The target was the HicB family antitoxin of a toxin-antitoxin system from the Terrabacteria group.

Target sequence: MSEKKRFLLRIDPRVYAAIEKWAADDLRSVNAQMEYVLSEALKRAGRYPRPRPAEEASEGRASDDGAPPDGDA

Starting antibody Fv (chains numbered sequentially, heavy marked H:, light L:, target unprefixed): VH: QVQLQQSGAEVKKPGSSVKVSCKASGGSISDGPISWVRQAPGQGLEWMGGIDVFLDTTNYAQKFQGRVTITADESTSTAYMELSSLRSEDTAVYYCAQVSKRGGGLYYWGKGTLVTVSS VL: SYVLTQPPSASGTPGQRVAISCSGSNSNKKIINAHWYQQLPGAAPKLLIYSNSKRPSGVPDRFSGSNSGTSASLAISRLQSEDEADYYCAAYDTSLDSLVFGGGTKVTVL

Nothing was measured in a lab: the structures were predicted, and each effect was judged by how the prediction model scored the interface.

## Candidate 1: H:Leu55Pro

H:Leu55Pro, in CDR-H2, came out level with the starting design, which remained the baseline. Leucine lay against target Ala32, Glu35 and Tyr36, and proline reached the same residues, so either nonpolar side chain seemed adequate on this helix. Elsewhere, L:Asp97 lost its hydrogen bond to the Ser29 backbone.

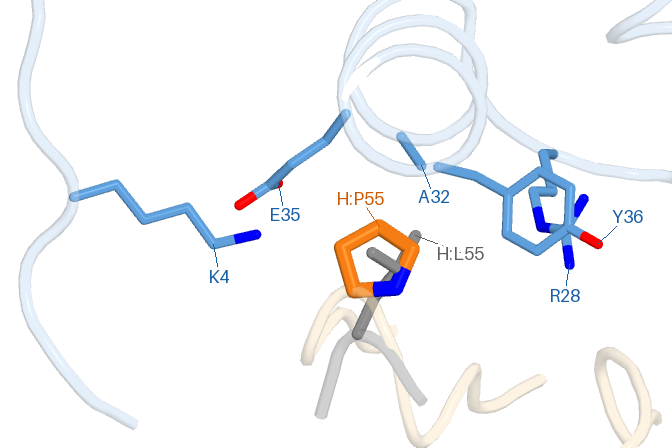
H:Leu55Pro, with the old side chain in gray, the new one in orange, and target Lys4, Arg28, Ala32, Glu35 and Tyr36 in blue. The close-ups each come from a single predicted structure, whose polar contacts are dashed; some don't hold up in repeat predictions, and the text doesn't count them.

## Candidate 2: H:Val99Ala

H:Val99Ala, in CDR-H3, was a predicted loss and was dropped. Valine had rested on target Asp26 and Leu27. With alanine, the complex could not be modelled reliably, so there were no new contacts to read. Removing valine's methyl groups may have left a gap in the nonpolar cover around Leu27.

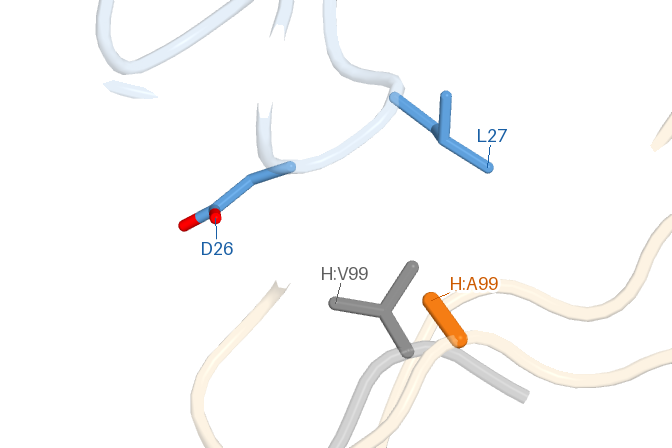
H:Val99Ala beside target Asp26 and Leu27.

## Candidate 3: L:Ser98Val

The CDR-L3 edit L:Ser98Val was expected to help, and it entered the baseline. Neither serine nor valine made a lasting contact with the target, so the contacts did not explain the gain. A beta-branched residue might have steadied the loop between L:Asp97 and L:Leu99, both of which touched the target, but that was only a guess.

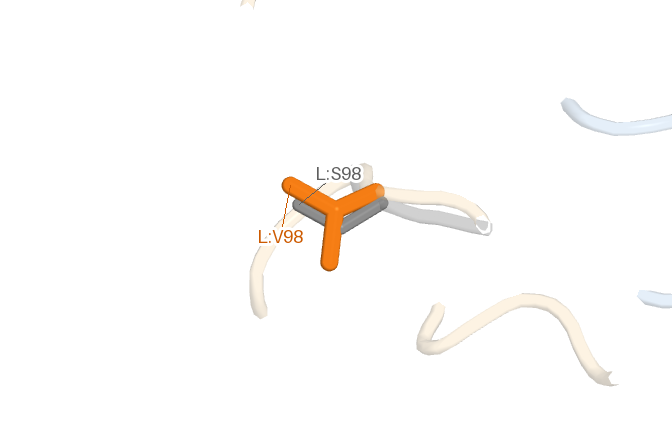
L:Ser98Val, with no target residue near enough to draw.

## Candidate 4: H:Lys101Glu

Reversing a CDR-H3 charge with H:Lys101Glu left the score about where it was, and the baseline kept lysine. Lysine only grazed target Tyr36, and glutamate found no consistent partner, although L:Tyr92 picked up a hydrogen bond to the Leu27 backbone. The position was probably too peripheral for its charge to matter.

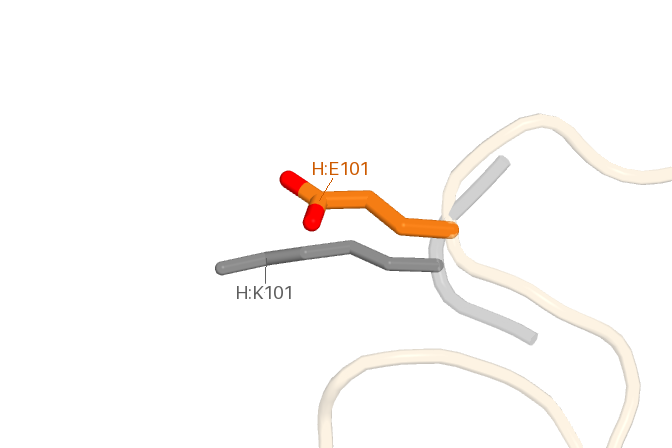
H:Lys101Glu, with no target residue within drawing range.

## Candidate 5: L:Tyr92Arg

With L:Tyr92Arg in CDR-L3, the design was expected to be a much weaker binder and was discarded. Tyrosine had spanned target Ala24, Leu27 and Arg28, while the arginine variant yielded no trustworthy placement. The edit presumably cost twice, removing a broad ring from a largely nonpolar patch and bringing a positive charge near Arg28.

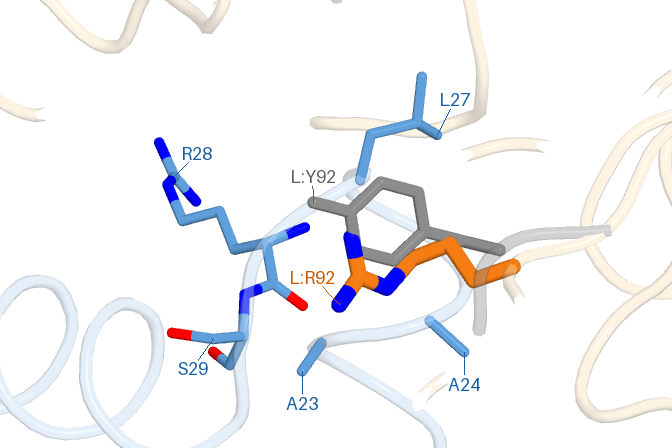
L:Tyr92Arg laid onto the earlier design's pose, with target Ala23, Ala24, Leu27, Arg28 and Ser29.

## Candidate 6: H:Asp52Glu + L:Thr94Gln

H:Asp52Glu + L:Thr94Gln, in CDR-H2 and CDR-L3, was inferior by the score, and neither edit was kept. The longer glutamate preserved the salt bridge to target Arg28. Glutamine traded threonine's packing on Ala23 and Ala24 for a hydrogen bond to the Arg28 backbone.

Nearby, L:Asn33 gained contact with Ala24, but L:Ile32 left Glu20, L:Tyr92 left Ala24, and L:Asp97 lost its bond to Ser29. That suggested a disturbed light-chain fit, although the loss could not be assigned to either edit alone.

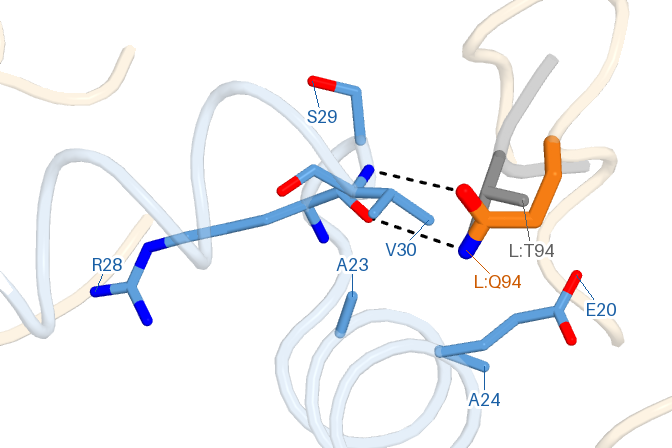
L:Thr94Gln, with the old binder laid onto the new pose, near target Ala23, Ala24, Arg28 and Ser29.

## Candidate 7: H:Gly32Phe + L:Thr94Ser

Together, H:Gly32Phe + L:Thr94Ser were expected to hurt, so the baseline stood. In CDR-H1, glycine had only brushed target Arg28, whereas phenylalanine leaned on Asp26. Serine, lacking threonine's methyl group, no longer held Ala23 and Ala24. The backbone of H:Gly104 lost its hydrogen bond to Asp26, while L:Asn33 gained packing on Lys21 and Ala24. A ring crowding the aspartate, the missing methyl, or both could have been responsible.

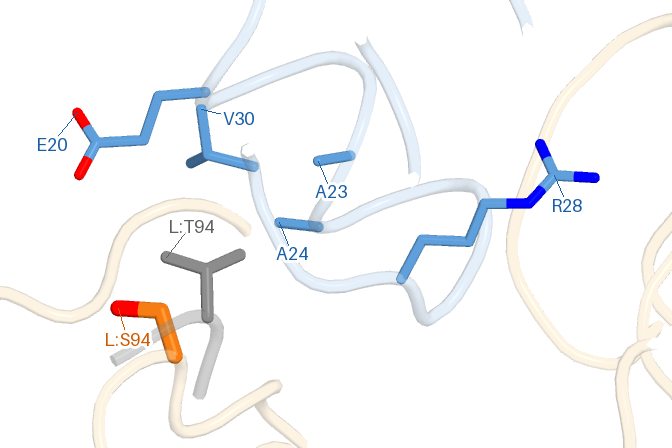
L:Thr94Ser among target Glu20, Ala23, Ala24, Arg28 and Val30.

## Candidate 8: L:Thr94Ile

L:Thr94Ile on its own gave a predicted loss and was set aside. Isoleucine touched target Glu20 and Ala24 instead of Ala23 and Ala24, and the antibody shifted on the target. L:Ile32 came off Glu20, H:Phe54 off Lys43, and H:Leu55 off Tyr36. Isoleucine shared threonine's branching but was bulkier and lacked the hydroxyl, so a poorer local fit may have displaced both chains.

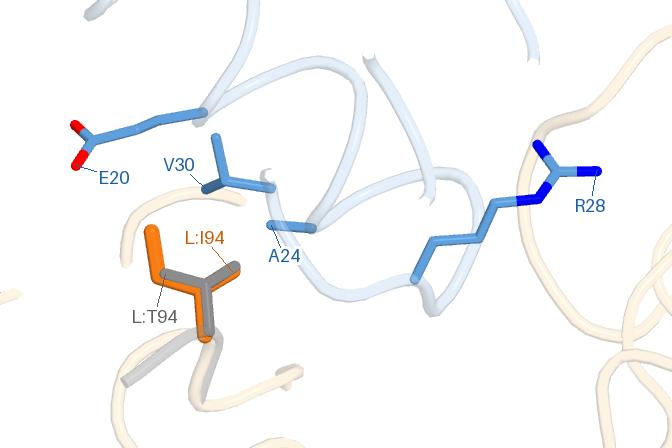
L:Thr94Ile, with the old binder laid onto the new pose, beside target Glu20, Ala24, Arg28 and Val30.

## Candidate 9: H:Val99Asp

H:Val99Asp produced a large predicted loss, and valine stayed. Aspartate gave up the contact with target Leu27 and sat against Asp26, bringing like charges together. The H:Gly104 backbone bond to Asp26 and the L:His35 packing on Asp25 also disappeared. New contacts from L:Asn33 to Lys21 and from L:Tyr92 to the Leu27 backbone did not compensate. Read alongside the alanine result, this suggested a need for nonpolar bulk, with repulsion as an added penalty.

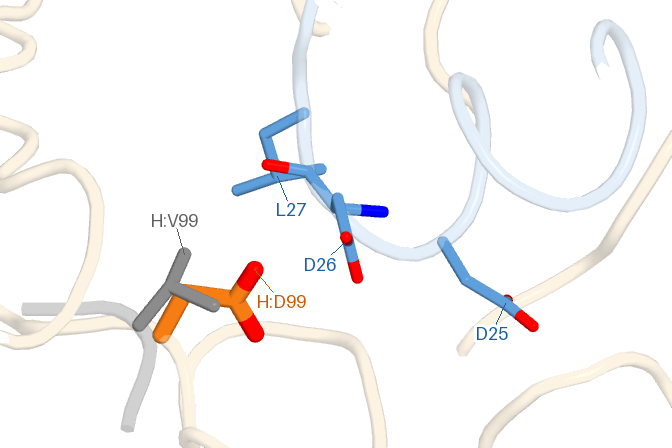
H:Val99Asp next to target Asp25, Asp26 and Leu27.

## Candidate 10: L:Asn33Trp

In CDR-L1, L:Asn33Trp was neutral by the score and was not adopted. Asparagine had hydrogen-bonded to the backbone of target Lys21. Tryptophan covered Glu20, Lys21 and Ala24, and L:Ser51 gained a hydrogen bond to Lys21. However, L:Ile32 lost its packing on those same residues, so the large ring appeared merely to take over its neighbor's job.

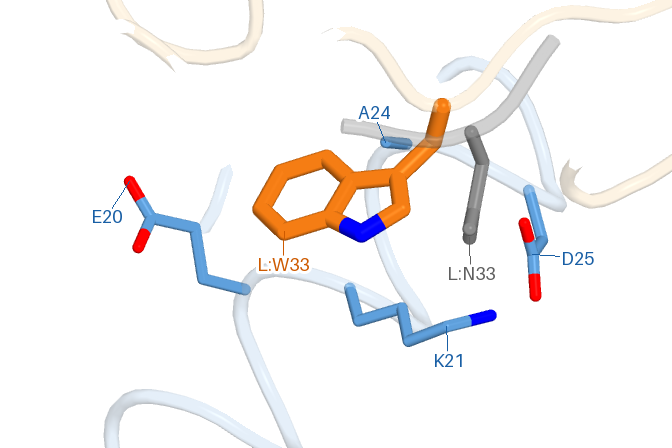
L:Asn33Trp with target Glu20, Lys21, Ala24 and Asp25.

## Candidate 11: L:Tyr50Trp

The framework edit L:Tyr50Trp brought no clear predicted change, leaving the baseline as it was. Tyrosine had scarcely reached target Asp25, while the larger tryptophan settled against it. L:Thr94 gained packing on Ser29 and a backbone-to-backbone hydrogen bond with Val30, but the L:Ser51 backbone lost its bond to Asp25. These changes may have cancelled out.

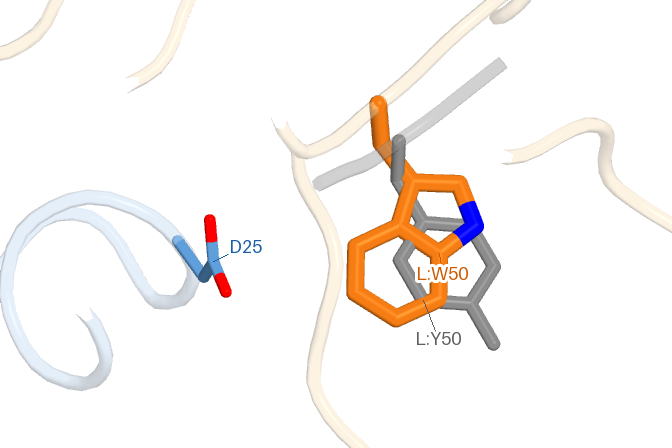
L:Tyr50Trp beside target Asp25.

## Candidate 12: L:Asp97Gln

L:Asp97Gln, in CDR-L3, roughly tied with the baseline and was not carried forward. Glutamine still lay against target Ser29 but lacked aspartate's hydrogen bond to its backbone, while L:His35 gained a bond to Asp25. As in candidate 1, the Ser29 hydrogen bond looked dispensable.

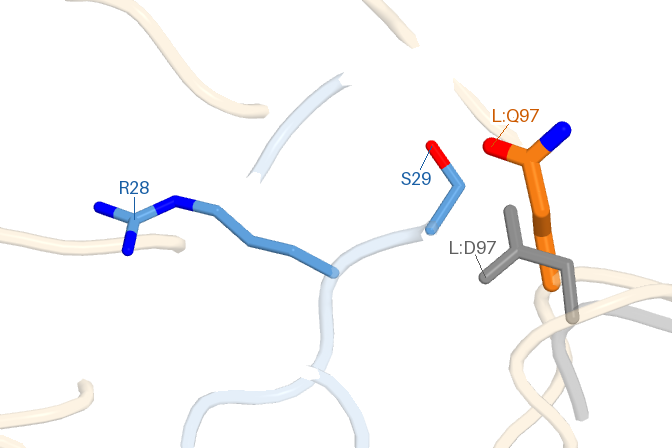
L:Asp97Gln near target Arg28 and Ser29.

## Candidate 13: H:Phe54Tyr

The design carrying H:Phe54Tyr in CDR-H2 was expected to be a stronger binder and became the baseline. Phenylalanine had contacted target Tyr36, Ser39, Lys43 and Tyr48. Tyrosine exchanged Tyr48 for Glu40 in that set and hydrogen-bonded to both Glu40 and Lys43. L:Thr94 also gained contact with Ser29. The likely benefit was that the ring kept its seat on the helix while the added hydroxyl found charged partners at its edge.

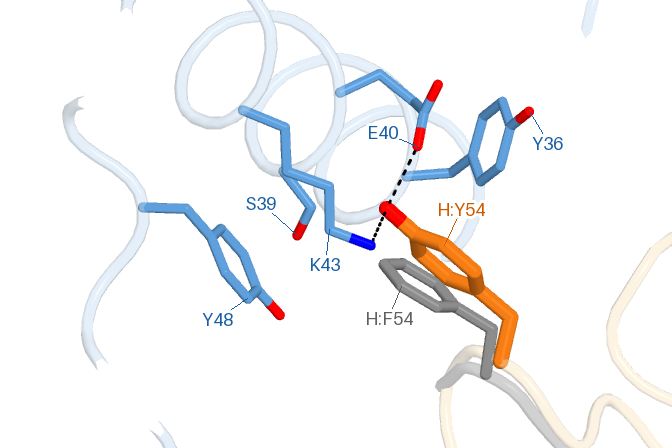
H:Phe54Tyr with target Tyr36, Ser39, Glu40, Lys43 and Tyr48.

## Candidate 14: H:Gly103Asn + L:Asn33Ser

H:Gly103Asn + L:Asn33Ser was superior by the score, and both edits joined the baseline. In CDR-H3, asparagine only skimmed target Asp26, as glycine had. In CDR-L1, serine replaced the bond to the Lys21 backbone with packing on Lys21 and Ala24 and a hydrogen bond to Asp25.

L:Ser51 gained a bond to Lys21 but lost the one from its backbone to Asp25, H:Gly104 lost its bond to Asp26, and L:Tyr92 left Ala24. A small hydroxyl side chain plausibly suited the space beside Asp25, but neither edit was tried alone, so the credit belonged to the pair.

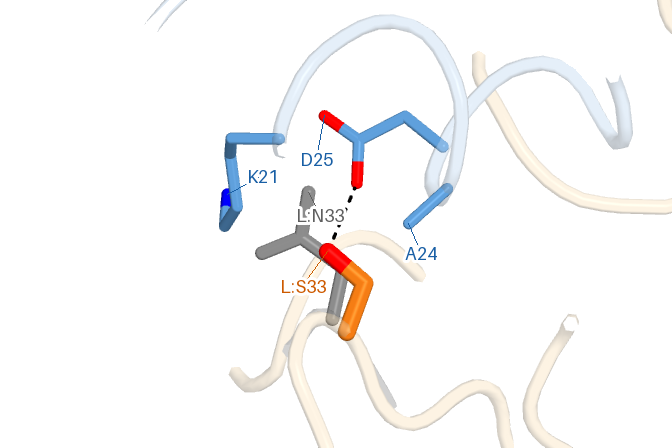
L:Asn33Ser beside target Lys21, Ala24 and Asp25.

## Candidate 15: H:Pro33Ile

H:Pro33Ile, in CDR-H1, was expected neither to help nor to hurt, and proline was retained. Isoleucine kept proline's contact with target Arg28 and also reached Leu27, while L:Tyr92 regained Ala24. Leu27 was already surrounded by antibody side chains, so further cover may have added little.

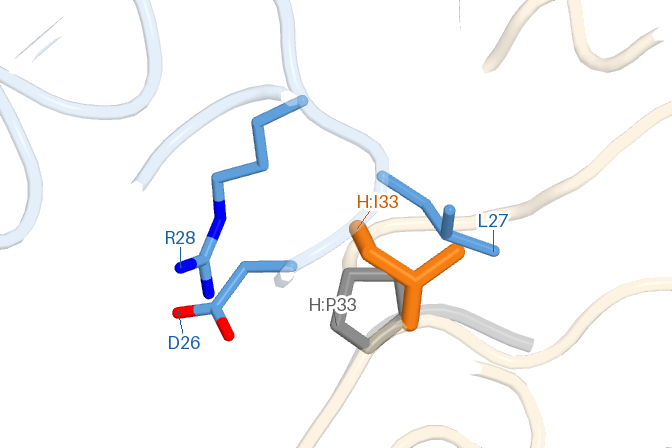
H:Pro33Ile with target Asp26, Leu27 and Arg28.

## The resulting design and what the predictions favored

The best design overall was candidate 14, carrying H:Phe54Tyr + H:Gly103Asn + L:Asn33Ser + L:Ser98Val. It showed a large predicted gain over the start, and its interface was modelled with confidence.

Final sequence: VH: QVQLQQSGAEVKKPGSSVKVSCKASGGSISDGPISWVRQAPGQGLEWMGGIDVYLDTTNYAQKFQGRVTITADESTSTAYMELSSLRSEDTAVYYCAQVSKRNGGLYYWGKGTLVTVSS VL: SYVLTQPPSASGTPGQRVAISCSGSNSNKKIISAHWYQQLPGAAPKLLIYSNSKRPSGVPDRFSGSNSGTSASLAISRLQSEDEADYYCAAYDTSLDVLVFGGGTKVTVL

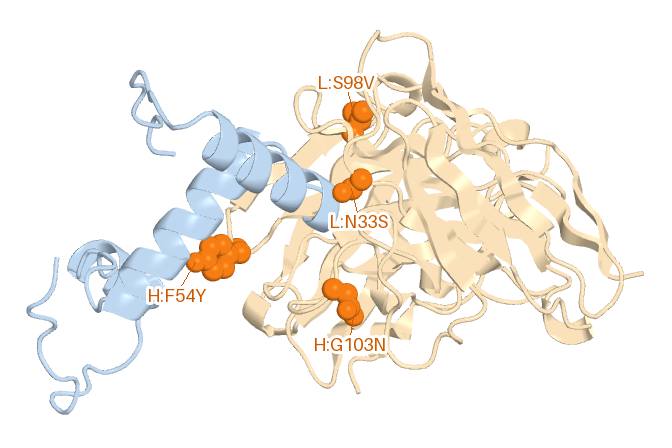
The whole final complex, with the target in pale blue, the binder in pale orange, and side chains that differ from the start as orange spheres.

The predictions favored a nonpolar enclosure for target Leu27, built from H:Val99, H:Leu106, L:Tyr92 and L:Leu99. Next door, Arg28 was held by an acid at H:Asp52 and flanked by H:Pro33 and L:Tyr92. The helix from Ala32 to Lys43 accepted leucine or proline at H:55 and preferred a ring able to hydrogen-bond at H:54.

Around target Lys21, Ala24 and Asp25, the favored arrangement combined packing from L:Ile32 with hydrogen bonds from compact polar residues: L:Ser33 (tested only with H:Asn103), L:His35 and L:Ser51. Threonine remained the preferred residue at L:94, though only isoleucine was compared with it in isolation. Valine at L:98 was favored without any steady target contact.

Above all, the predictions argued against replacing a packing residue with a charge matching its target neighbor, as with aspartate at H:99 near Asp26 or arginine at L:92 near Arg28. They also disfavored shrinking H:Val99, and gave no clear reward for extra bulk at L:33, L:50 or H:33.